# Editing a minibinder against a DUF7674 family protein

Our target is a DUF7674 family protein from Shewanella sedimentimangrovi.

Target sequence: MINIDESLKMLSKTYPGFRDAFAKNAESWISNDGEFLYYILMSDLSNLLIKNISEGNYENTEELFLLVETLLSEGDEYVSNLISVGFLESLQNQTTVEPKYWAPLIGRQAVSFCKARDEFQGIKIEHYR

Starting binder: MTLREKLDEMLREFPGEPTNAQKREFLVRWFRRLDEAEAAGRLTEEDRRAIEEANRYIDRILFGPN

The predicted pose of the binder on its target:
Amino acid sequence: MINIDESLKMLSKTYPGFRDAFAKNAESWISNDGEFLYYILMSDLSNLLIKNISEGNYENTEELFLLVETLLSEGDEYVSNLISVGFLESLQNQTTVEPKYWAPLIGRQAVSFCKARDEFQGIKIEHYR
Amino acid sequence: MTLREKLDEMLREFPGEPTNAQKREFLVRWFRRLDEAEAAGRLTEEDRRAIEEANRYIDRILFGPN
């Protein structure tokens, strides 16, 4: 199964600019005590993706969402939670871009998570595949 | 001090297997110095080679040797 370090490496190689978010934002995601705050990195990935979509830049977006499917199915317990509760949840919380611009692009497992979360919150996003 | 000299200084100070707190300190100090160098003017070829070496170290300490 894929562990967290492997998943971050795969994400950084797949989506342009995400590696720089790791390196340049160390003050925000590595605490003074050396604790890694991985959920902050997932929020950064979500923000980067939405910024690019808002500018009409879909480069590597398909590849990213294919990797998300792989991480949801082949990741260990920590990776699966990080991708779902971290990245996908952060993506659902974005308000800069309407969901119709990203929701049709996510894969089957990501849709399953997002629909389940919407149901618990009483929210309906109609643009999933 | 050049980026080459700064990198050499920092690589002597930080271990090959840094703690997470040491990784944080390296990243903060290195990018602060890099931002200063970029703001001060045009980077040289030697500066770019130092940046490439720093990036290899950064990738190793964040993601491991593979």
């Amino acid at each position: 199964m894929i562990n967290i370090d492997e998943s971050l490496k795969m994400l950084s190689k797949t989506y342009p600019g995400f590696r720089d978010a790791f390196a340049k934002n160390a003050e925000s995601w590595i605490s003074n005590d050396g604790e890694f705050l991985y959920y902050i990195l997932m929020s950064d990935l979500s923000n980067l993706l939405i910024k690019n979509i808002s500018e009409g830049n879909y480069e590597n977006t398909e590849e990213l969402f294919l990797l998300v499917e792989t991480l949801l199915s082949e990741g260990d317990e920590y990776v699966s939670n990080l991708i779902s509760v971290g990245f996908l949840e952060s993506l659902q919380n974005q308000t800069t871009v309407e969901p119709k611009y990203w929701a049709p692009l996510i894969g089957r497992q990501a849709v399953s998570f997002c629909k389940a979360r919407d149901e618990f919150q009483g929210i309906k996003i109609e643009h999933y595949r | 001090m050049t980026l080459r000299e700064k990198l050499d200084e920092m690589l002597r100070e930080f271990p090959g297997e840094p703690t997470n707190a040491q990784k944080r300190e390296f990243l903060v100090r290195w990018f602060r110095r890099l931002d200063e160098a970029e703001a001060a003017g045009r980077l040289t070829e030697e500066d770019r080679r130092a940046i490439e070496e720093a990036n290899r170290y950064i990738d190793r300490i964040l993601f491991g040797p593979n």

Every structure and every effect on binding we discuss is computed, with no experiment behind it.

## Trial 1: p.Asn55Asp

We begin on the binder's third helix, where Asn55 lies against target Arg19 and hydrogen-bonds to it. We make it aspartate. The calculation is indifferent, so the starting design remains our best so far, the incumbent. Asp55 forms a salt bridge with Arg19, but apparently this only replaces what asparagine already supplied.

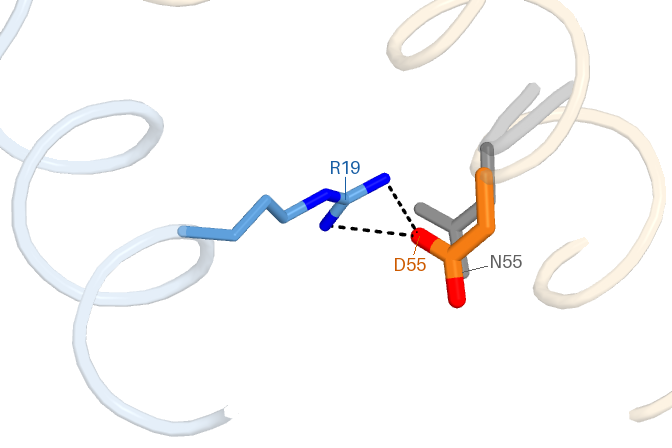
Here is p.Asn55Asp beside target Arg19, with the old side chain gray, the new one orange and target residues blue. Each close-up shows one of several predicted models, with close polar atoms joined by dashes; only those that persist from model to model count as bonds in the text.

## Trial 2: p.Ala21Val

Ala21, on the binder's second helix, just brushes target Asn32 and Gly34. Valine in its place is favored by the calculation and joins the incumbent. Val21 rests against target Asp33, so the larger side chain probably improves the fit to this loop.

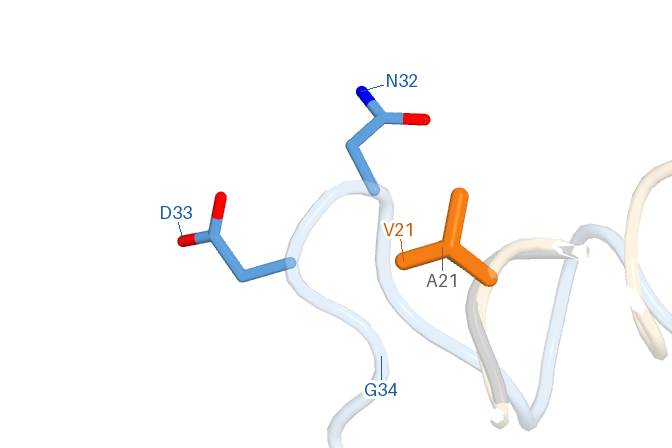
We see p.Ala21Val with target Asn32, Asp33 and Gly34.

## Trial 3: p.Asn20Leu

Next door, binder Asn20 hydrogen-bonds to the backbone of target Gly34 and nestles against Gly34 and Phe36. We try leucine. The calculation strongly disfavors it, and we keep asparagine. No reliable pose emerges, so we can only infer that the polar amide matters: leucine is similar in size but has no side-chain hydrogen bonding.

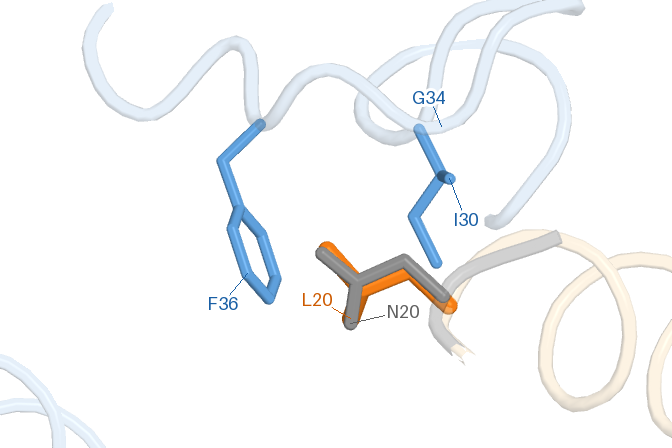
This is p.Asn20Leu near target Ile30, Gly34 and Phe36.

## Trial 4: p.Val21Ala and p.Val28Ala

Now the binder's Val21, against target Asp33, and Val28, against target Glu27, both become alanine. The pair is heavily disfavored and dropped. Ala21 has no lasting contact, while Ala28 still reaches Glu27. Less buried surface is a plausible cause, though undoing the earlier gain at 21 clouds the role of 28.

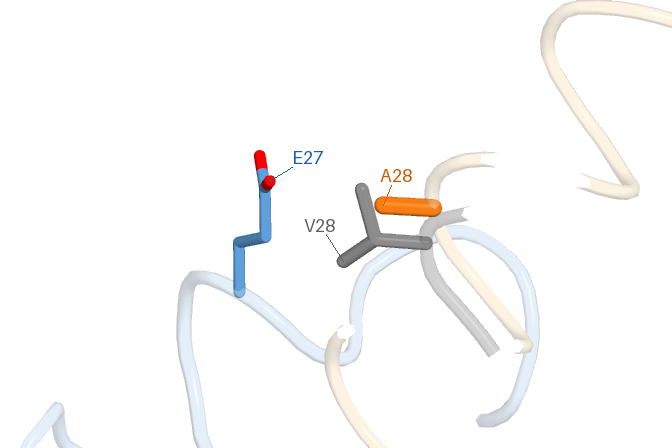
The p.Val28Ala edit appears with target Glu27.

## Trial 5: p.Asp59Gln

On the third helix, binder Asp59 makes a salt bridge with target Arg19. What about neutral glutamine? The calculation disfavors it by a wide margin, so aspartate stays. Gln59 only grazes target Lys9, Ser12 and Arg19. Binder Asn55 also loses its hydrogen bonding to Arg19, and Val21 leaves target Asp33. The negative charge seems to anchor this helix.

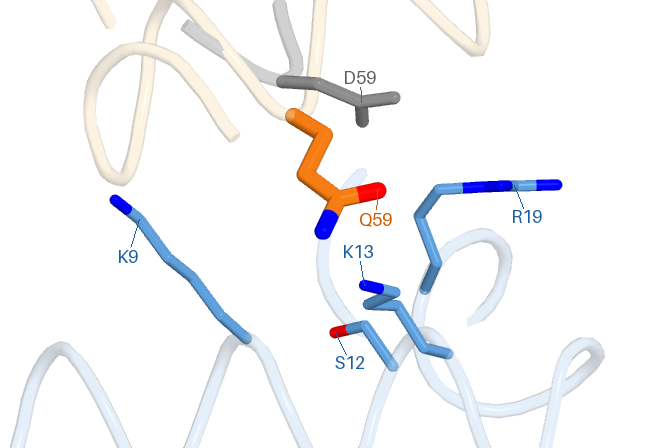
Target Lys9, Ser12, Lys13 and Arg19 surround p.Asp59Gln.

## Trial 6: p.Leu34Lys and p.Asp35Glu

Neither Leu34 nor Asp35, on the binder's second helix, touches the target consistently. They become lysine and glutamate. This pair is favored, and we carry both forward.

Lys34 forms a salt bridge with target Asp20, while Glu35 stays out of contact. Elsewhere, binder Leu27 gains target Ala23 and binder Phe31 gains Asp20, though binder Glu38 now sits near that like charge. Val21 loses its contact, and Asn55 its hydrogen bonding to Arg19. The salt bridge is a tempting explanation, but neither edit is tested alone.

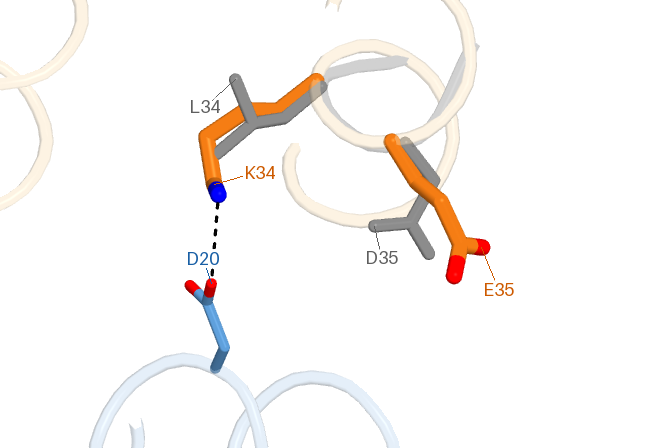
With the old binder overlaid on the new pose, we see p.Leu34Lys and p.Asp35Glu, along with target Asp20.

## Trial 7: p.Arg24Lys and p.Phe31Tyr

Binder Arg24 lies across target Ala26, Glu27 and Ile30, hydrogen-bonding to Asn32 and the Ile30 backbone. Binder Phe31 covers target Asp20, Ala23 and Lys24. We substitute lysine and tyrosine, respectively. The calculation disfavors the combination, and the incumbent stands. Yet both keep their contacts, and Tyr31 adds a hydrogen bond to Asp20. Binder Leu62 does slip off target Phe36, but the contacts offer no clear explanation.

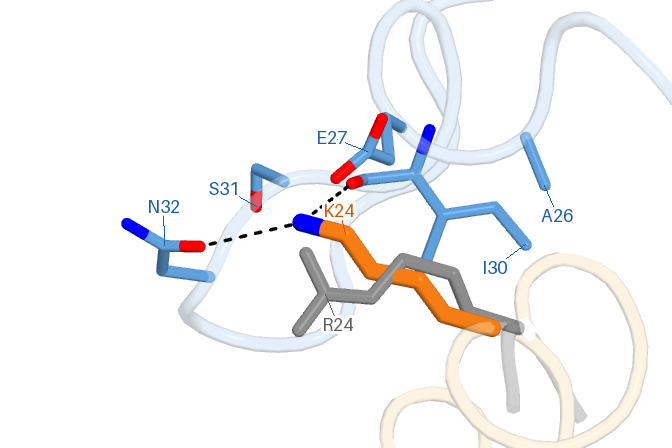
Here p.Arg24Lys faces target Ala26, Glu27, Ile30, Ser31 and Asn32.

## Trial 8: p.Leu27Glu

Midway along the second helix, binder Leu27 sits on target Ala23 and Ala26. Glutamate here is sharply disfavored, so leucine remains. Glu27 presses against target Phe22 and Ala23, and binder Leu62 loses Phe22. We are probably paying to bury a charge on a nonpolar patch.

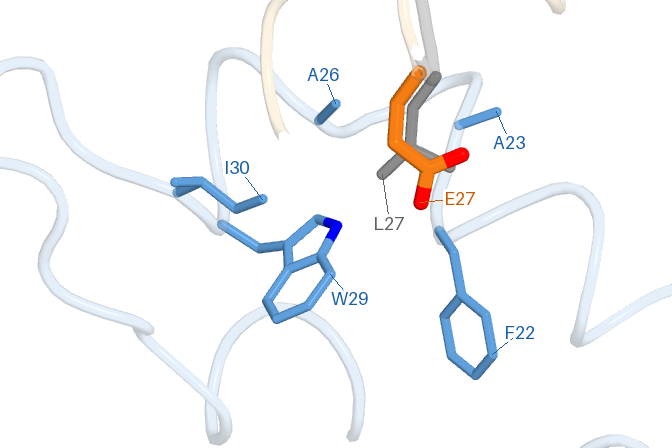
Around p.Leu27Glu are target Phe22, Ala23, Ala26, Trp29 and Ile30.

## Trial 9: p.Pro65Ala

In the binder's tail, Pro65 makes a backbone hydrogen bond to target Lys9. Changing it to alanine is neither favored nor disfavored, and we retain proline. Ala65 only skims Lys9, which suggests that this bond contributes little.

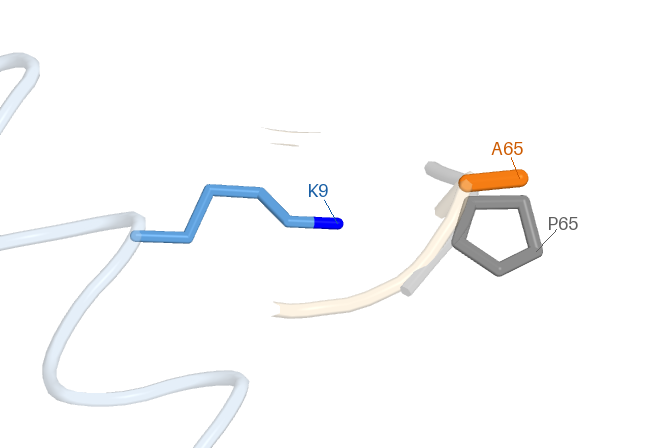
This view shows p.Pro65Ala and target Lys9.

## Trial 10: p.Asn20Lys and p.Lys23Arg

We return to binder Asn20, bonded to the target's Gly34 backbone, and make it lysine. Binder Lys23, at the edge of target Phe36, becomes arginine. Together they are disfavored, and neither is kept. Lys20 finds a salt bridge with target Glu35, and Arg23 leans on Phe36, but the hydrogen bond to Gly34 is gone. Its loss would fit the leucine result, although Arg23 may share responsibility.

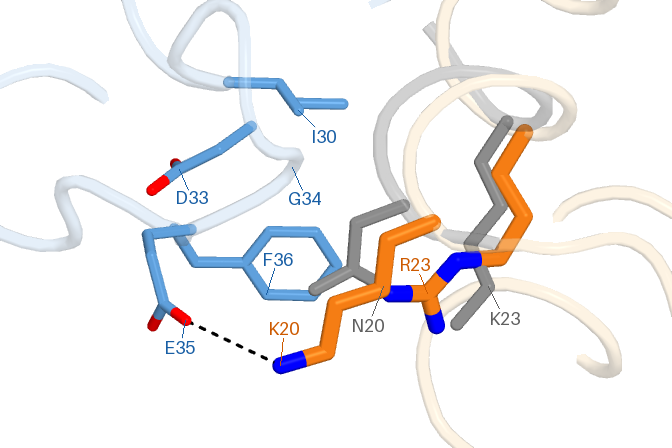
We see p.Asn20Lys and p.Lys23Arg with target Ile30, Asp33, Gly34, Glu35 and Phe36.

## Trial 11: p.Arg24Asn and p.Phe63Met

Binder Arg24, which bonds to target Ile30 and Asn32, becomes asparagine. Binder Phe63, seated among target Asp5, Leu8, Lys9 and Phe22, becomes methionine. The calculation strongly disfavors this design, and we discard it. There is no trustworthy pose to inspect. Asparagine may be too short, or methionine a poor substitute for the ring, and we cannot separate these possibilities.

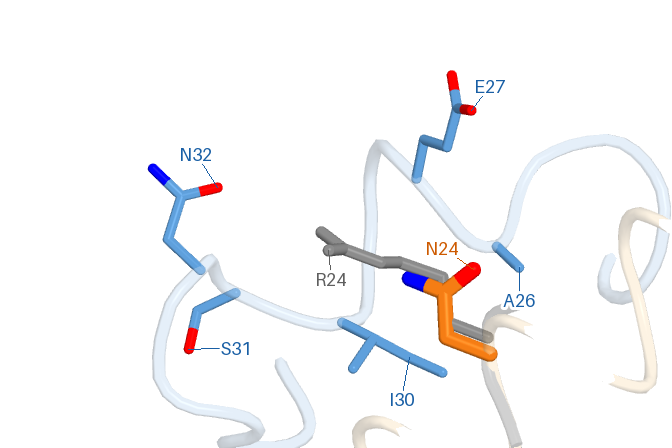
The p.Arg24Asn edit is drawn with target Ala26, Glu27, Ile30, Ser31 and Asn32.

## Trial 12: p.Leu62Phe

On the third helix, binder Leu62 meets an aromatic cluster: target Phe22, Trp29 and Phe36. We offer it phenylalanine. That is disfavored, leaving the incumbent unchanged. Phe62 keeps those partners and adds target Ile30, and binder Val21 regains target Asp33. However, binder Arg24 loses target Ala26. Perhaps the bigger ring nudges the binder out of its preferred seat.

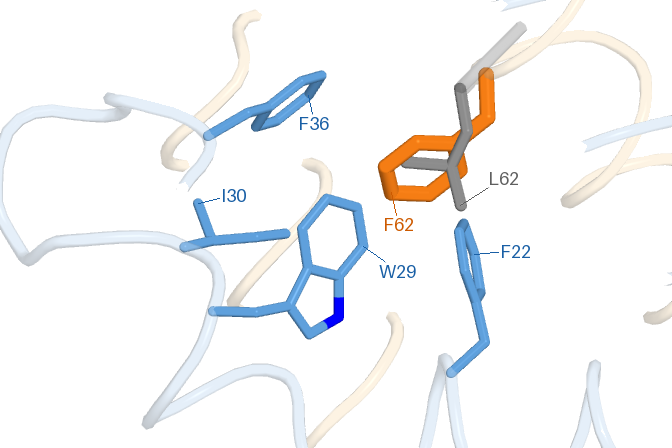
Target Phe22, Trp29, Ile30 and Phe36 frame p.Leu62Phe.

## Trial 13: p.Val28Ala and p.Asn55Arg

Binder Val28, touching target Glu27, becomes alanine, while binder Asn55, against target Arg19, becomes arginine. The pair is disfavored by a large margin and set aside. Ala28 retains its contact, but Arg55 puts a positive charge beside Arg19. Binder Lys34 also loses its salt bridge, and Arg24 loses target Ala26. Repulsion is plausible, but both designs containing Ala28 fare badly, so either edit could be responsible.

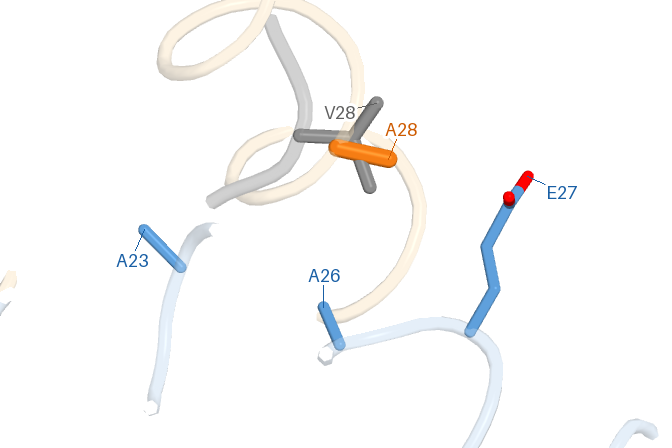
Here is p.Val28Ala with target Ala23, Ala26 and Glu27.

## Trial 14: p.Ile58Val

Binder Ile58, on the third helix, rests against target Arg19. We trim it to valine. The calculation sees essentially no difference, and isoleucine stays. Val58 touches target Phe22 instead, so either branched side chain seems adequate.

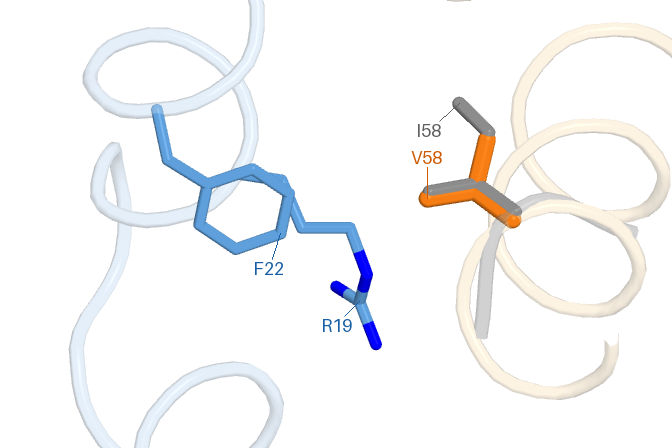
We see p.Ile58Val alongside target Arg19 and Phe22.

## Trial 15: p.Arg24Leu

Now we edit binder Arg24 alone, with its packing on target Ala26, Glu27 and Ile30 and its bonds to Ile30 and Asn32. Leucine is heavily disfavored, so we keep arginine. Leu24 preserves the packing but loses the hydrogen bonds, and binder Leu62 leaves target Phe22. This suggests that the loop needs a polar tip as well as a hydrocarbon stalk.

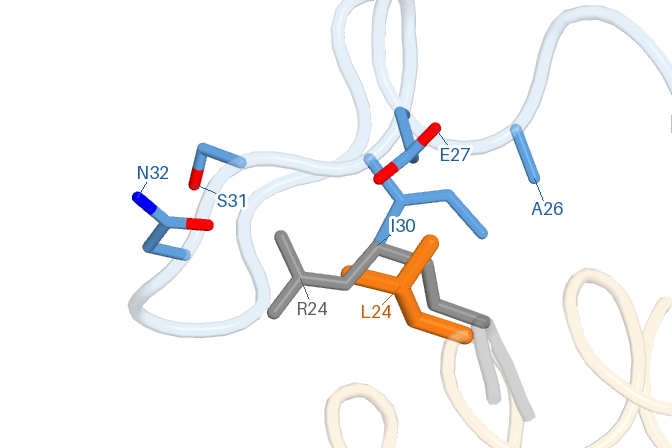
This is p.Arg24Leu against target Ala26, Glu27, Ile30, Ser31 and Asn32.

## Trial 16: p.Phe63Ala

What if binder Phe63, among target Asp5, Leu8, Lys9 and Phe22, shrinks to alanine? The calculation disfavors the edit, and it is dropped. Ala63 has only a glancing contact with Asp5, so the likely cost is the surface the ring used to bury.

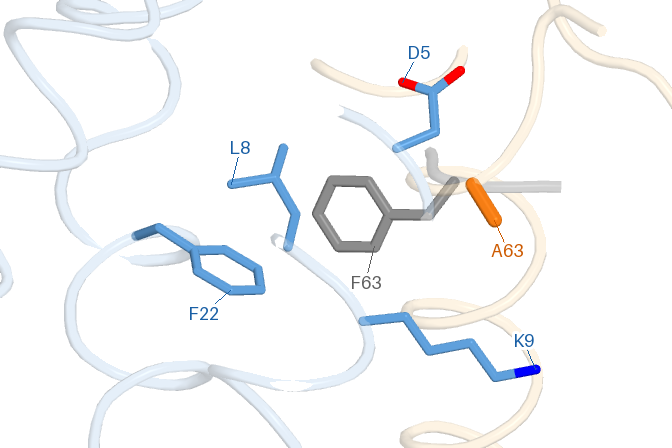
Target Asp5, Leu8, Lys9 and Phe22 accompany p.Phe63Ala.

## Trial 17: p.Pro15Ser

Pro15 lies in a binder loop and has no persistent target contact. We replace it with serine. The edit is favored by the calculation and enters the incumbent. Ser15 has no persistent contact either, so the interface does not explain the gain. A more flexible loop is one guess.

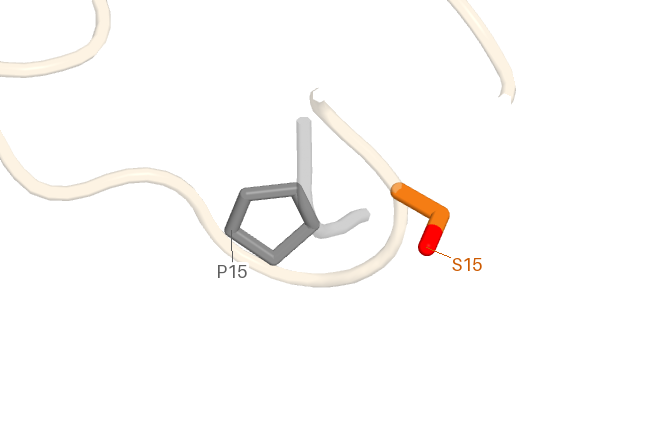
The p.Pro15Ser edit is shown with no target residue close enough to draw.

## Trial 18: p.Phe31Tyr and p.Pro65Ala

Binder Phe31, over target Asp20, Ala23 and Lys24, becomes tyrosine, and binder Pro65, backbone-bonded to target Lys9, becomes alanine. The calculation disfavors the pair, and the incumbent holds. Both positions keep their contacts, though binder Ile58 loses a contact with target Phe22. Since Ala65 alone was neutral in an earlier incumbent, suspicion falls on tyrosine, whose hydroxyl finds no target partner here. Even with a partner in trial 7, it was part of a disfavored design.

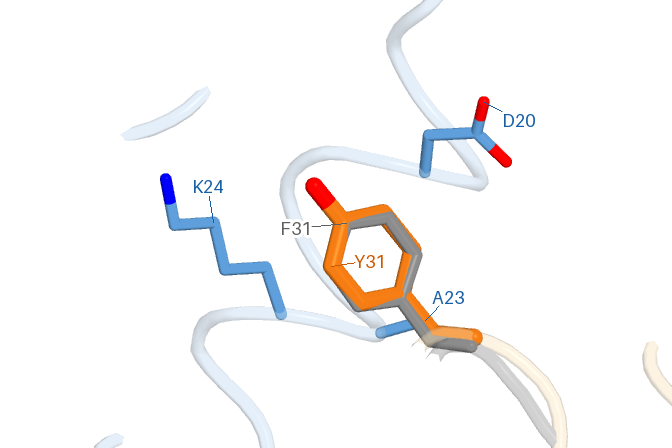
Here p.Phe31Tyr appears with target Asp20, Ala23 and Lys24.

## The resulting design

Our best design carries p.Pro15Ser, p.Ala21Val, p.Leu34Lys and p.Asp35Glu. The calculation strongly favors it over the start and predicts its interface with confidence.

Final binder: MTLREKLDEMLREFSGEPTNVQKREFLVRWFRRKEEAEAAGRLTEEDRRAIEEANRYIDRILFGPN

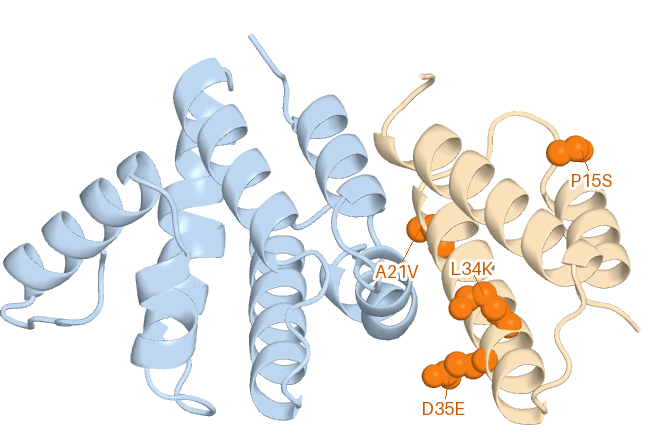
The whole complex shows the target in pale blue, the binder in pale orange and side chains that differ from the start as orange spheres.

## What this target wants

The predictions favor a nonpolar center with polar anchors around it. At the center, they favor binder Leu27 on the target's alanines, Leu62 in its aromatic cluster and a large ring at 63 beside target Leu8 and Phe22. Binder Phe31 and Val28 look worth keeping, although neither is edited alone.

For anchors, they favor binder Asn20 and Arg24 hydrogen-bonding to the target loop from Ile30 to Gly34, and binder Asp59 opposite target Arg19. Binder Lys34 opposite target Asp20 is favored in company with Glu35. Val21 and Ser15 also help in the calculation, though neither has a steady contact in the final model. Binder positions 55, 58 and 65 tolerate modest edits.

The predictions argue against leucine at 20 or 24, burying a charge at 27, neutralizing 59, enlarging 62 or removing the ring at 63. With less certainty, they discourage tyrosine at 31 and a positive charge beside target Arg19.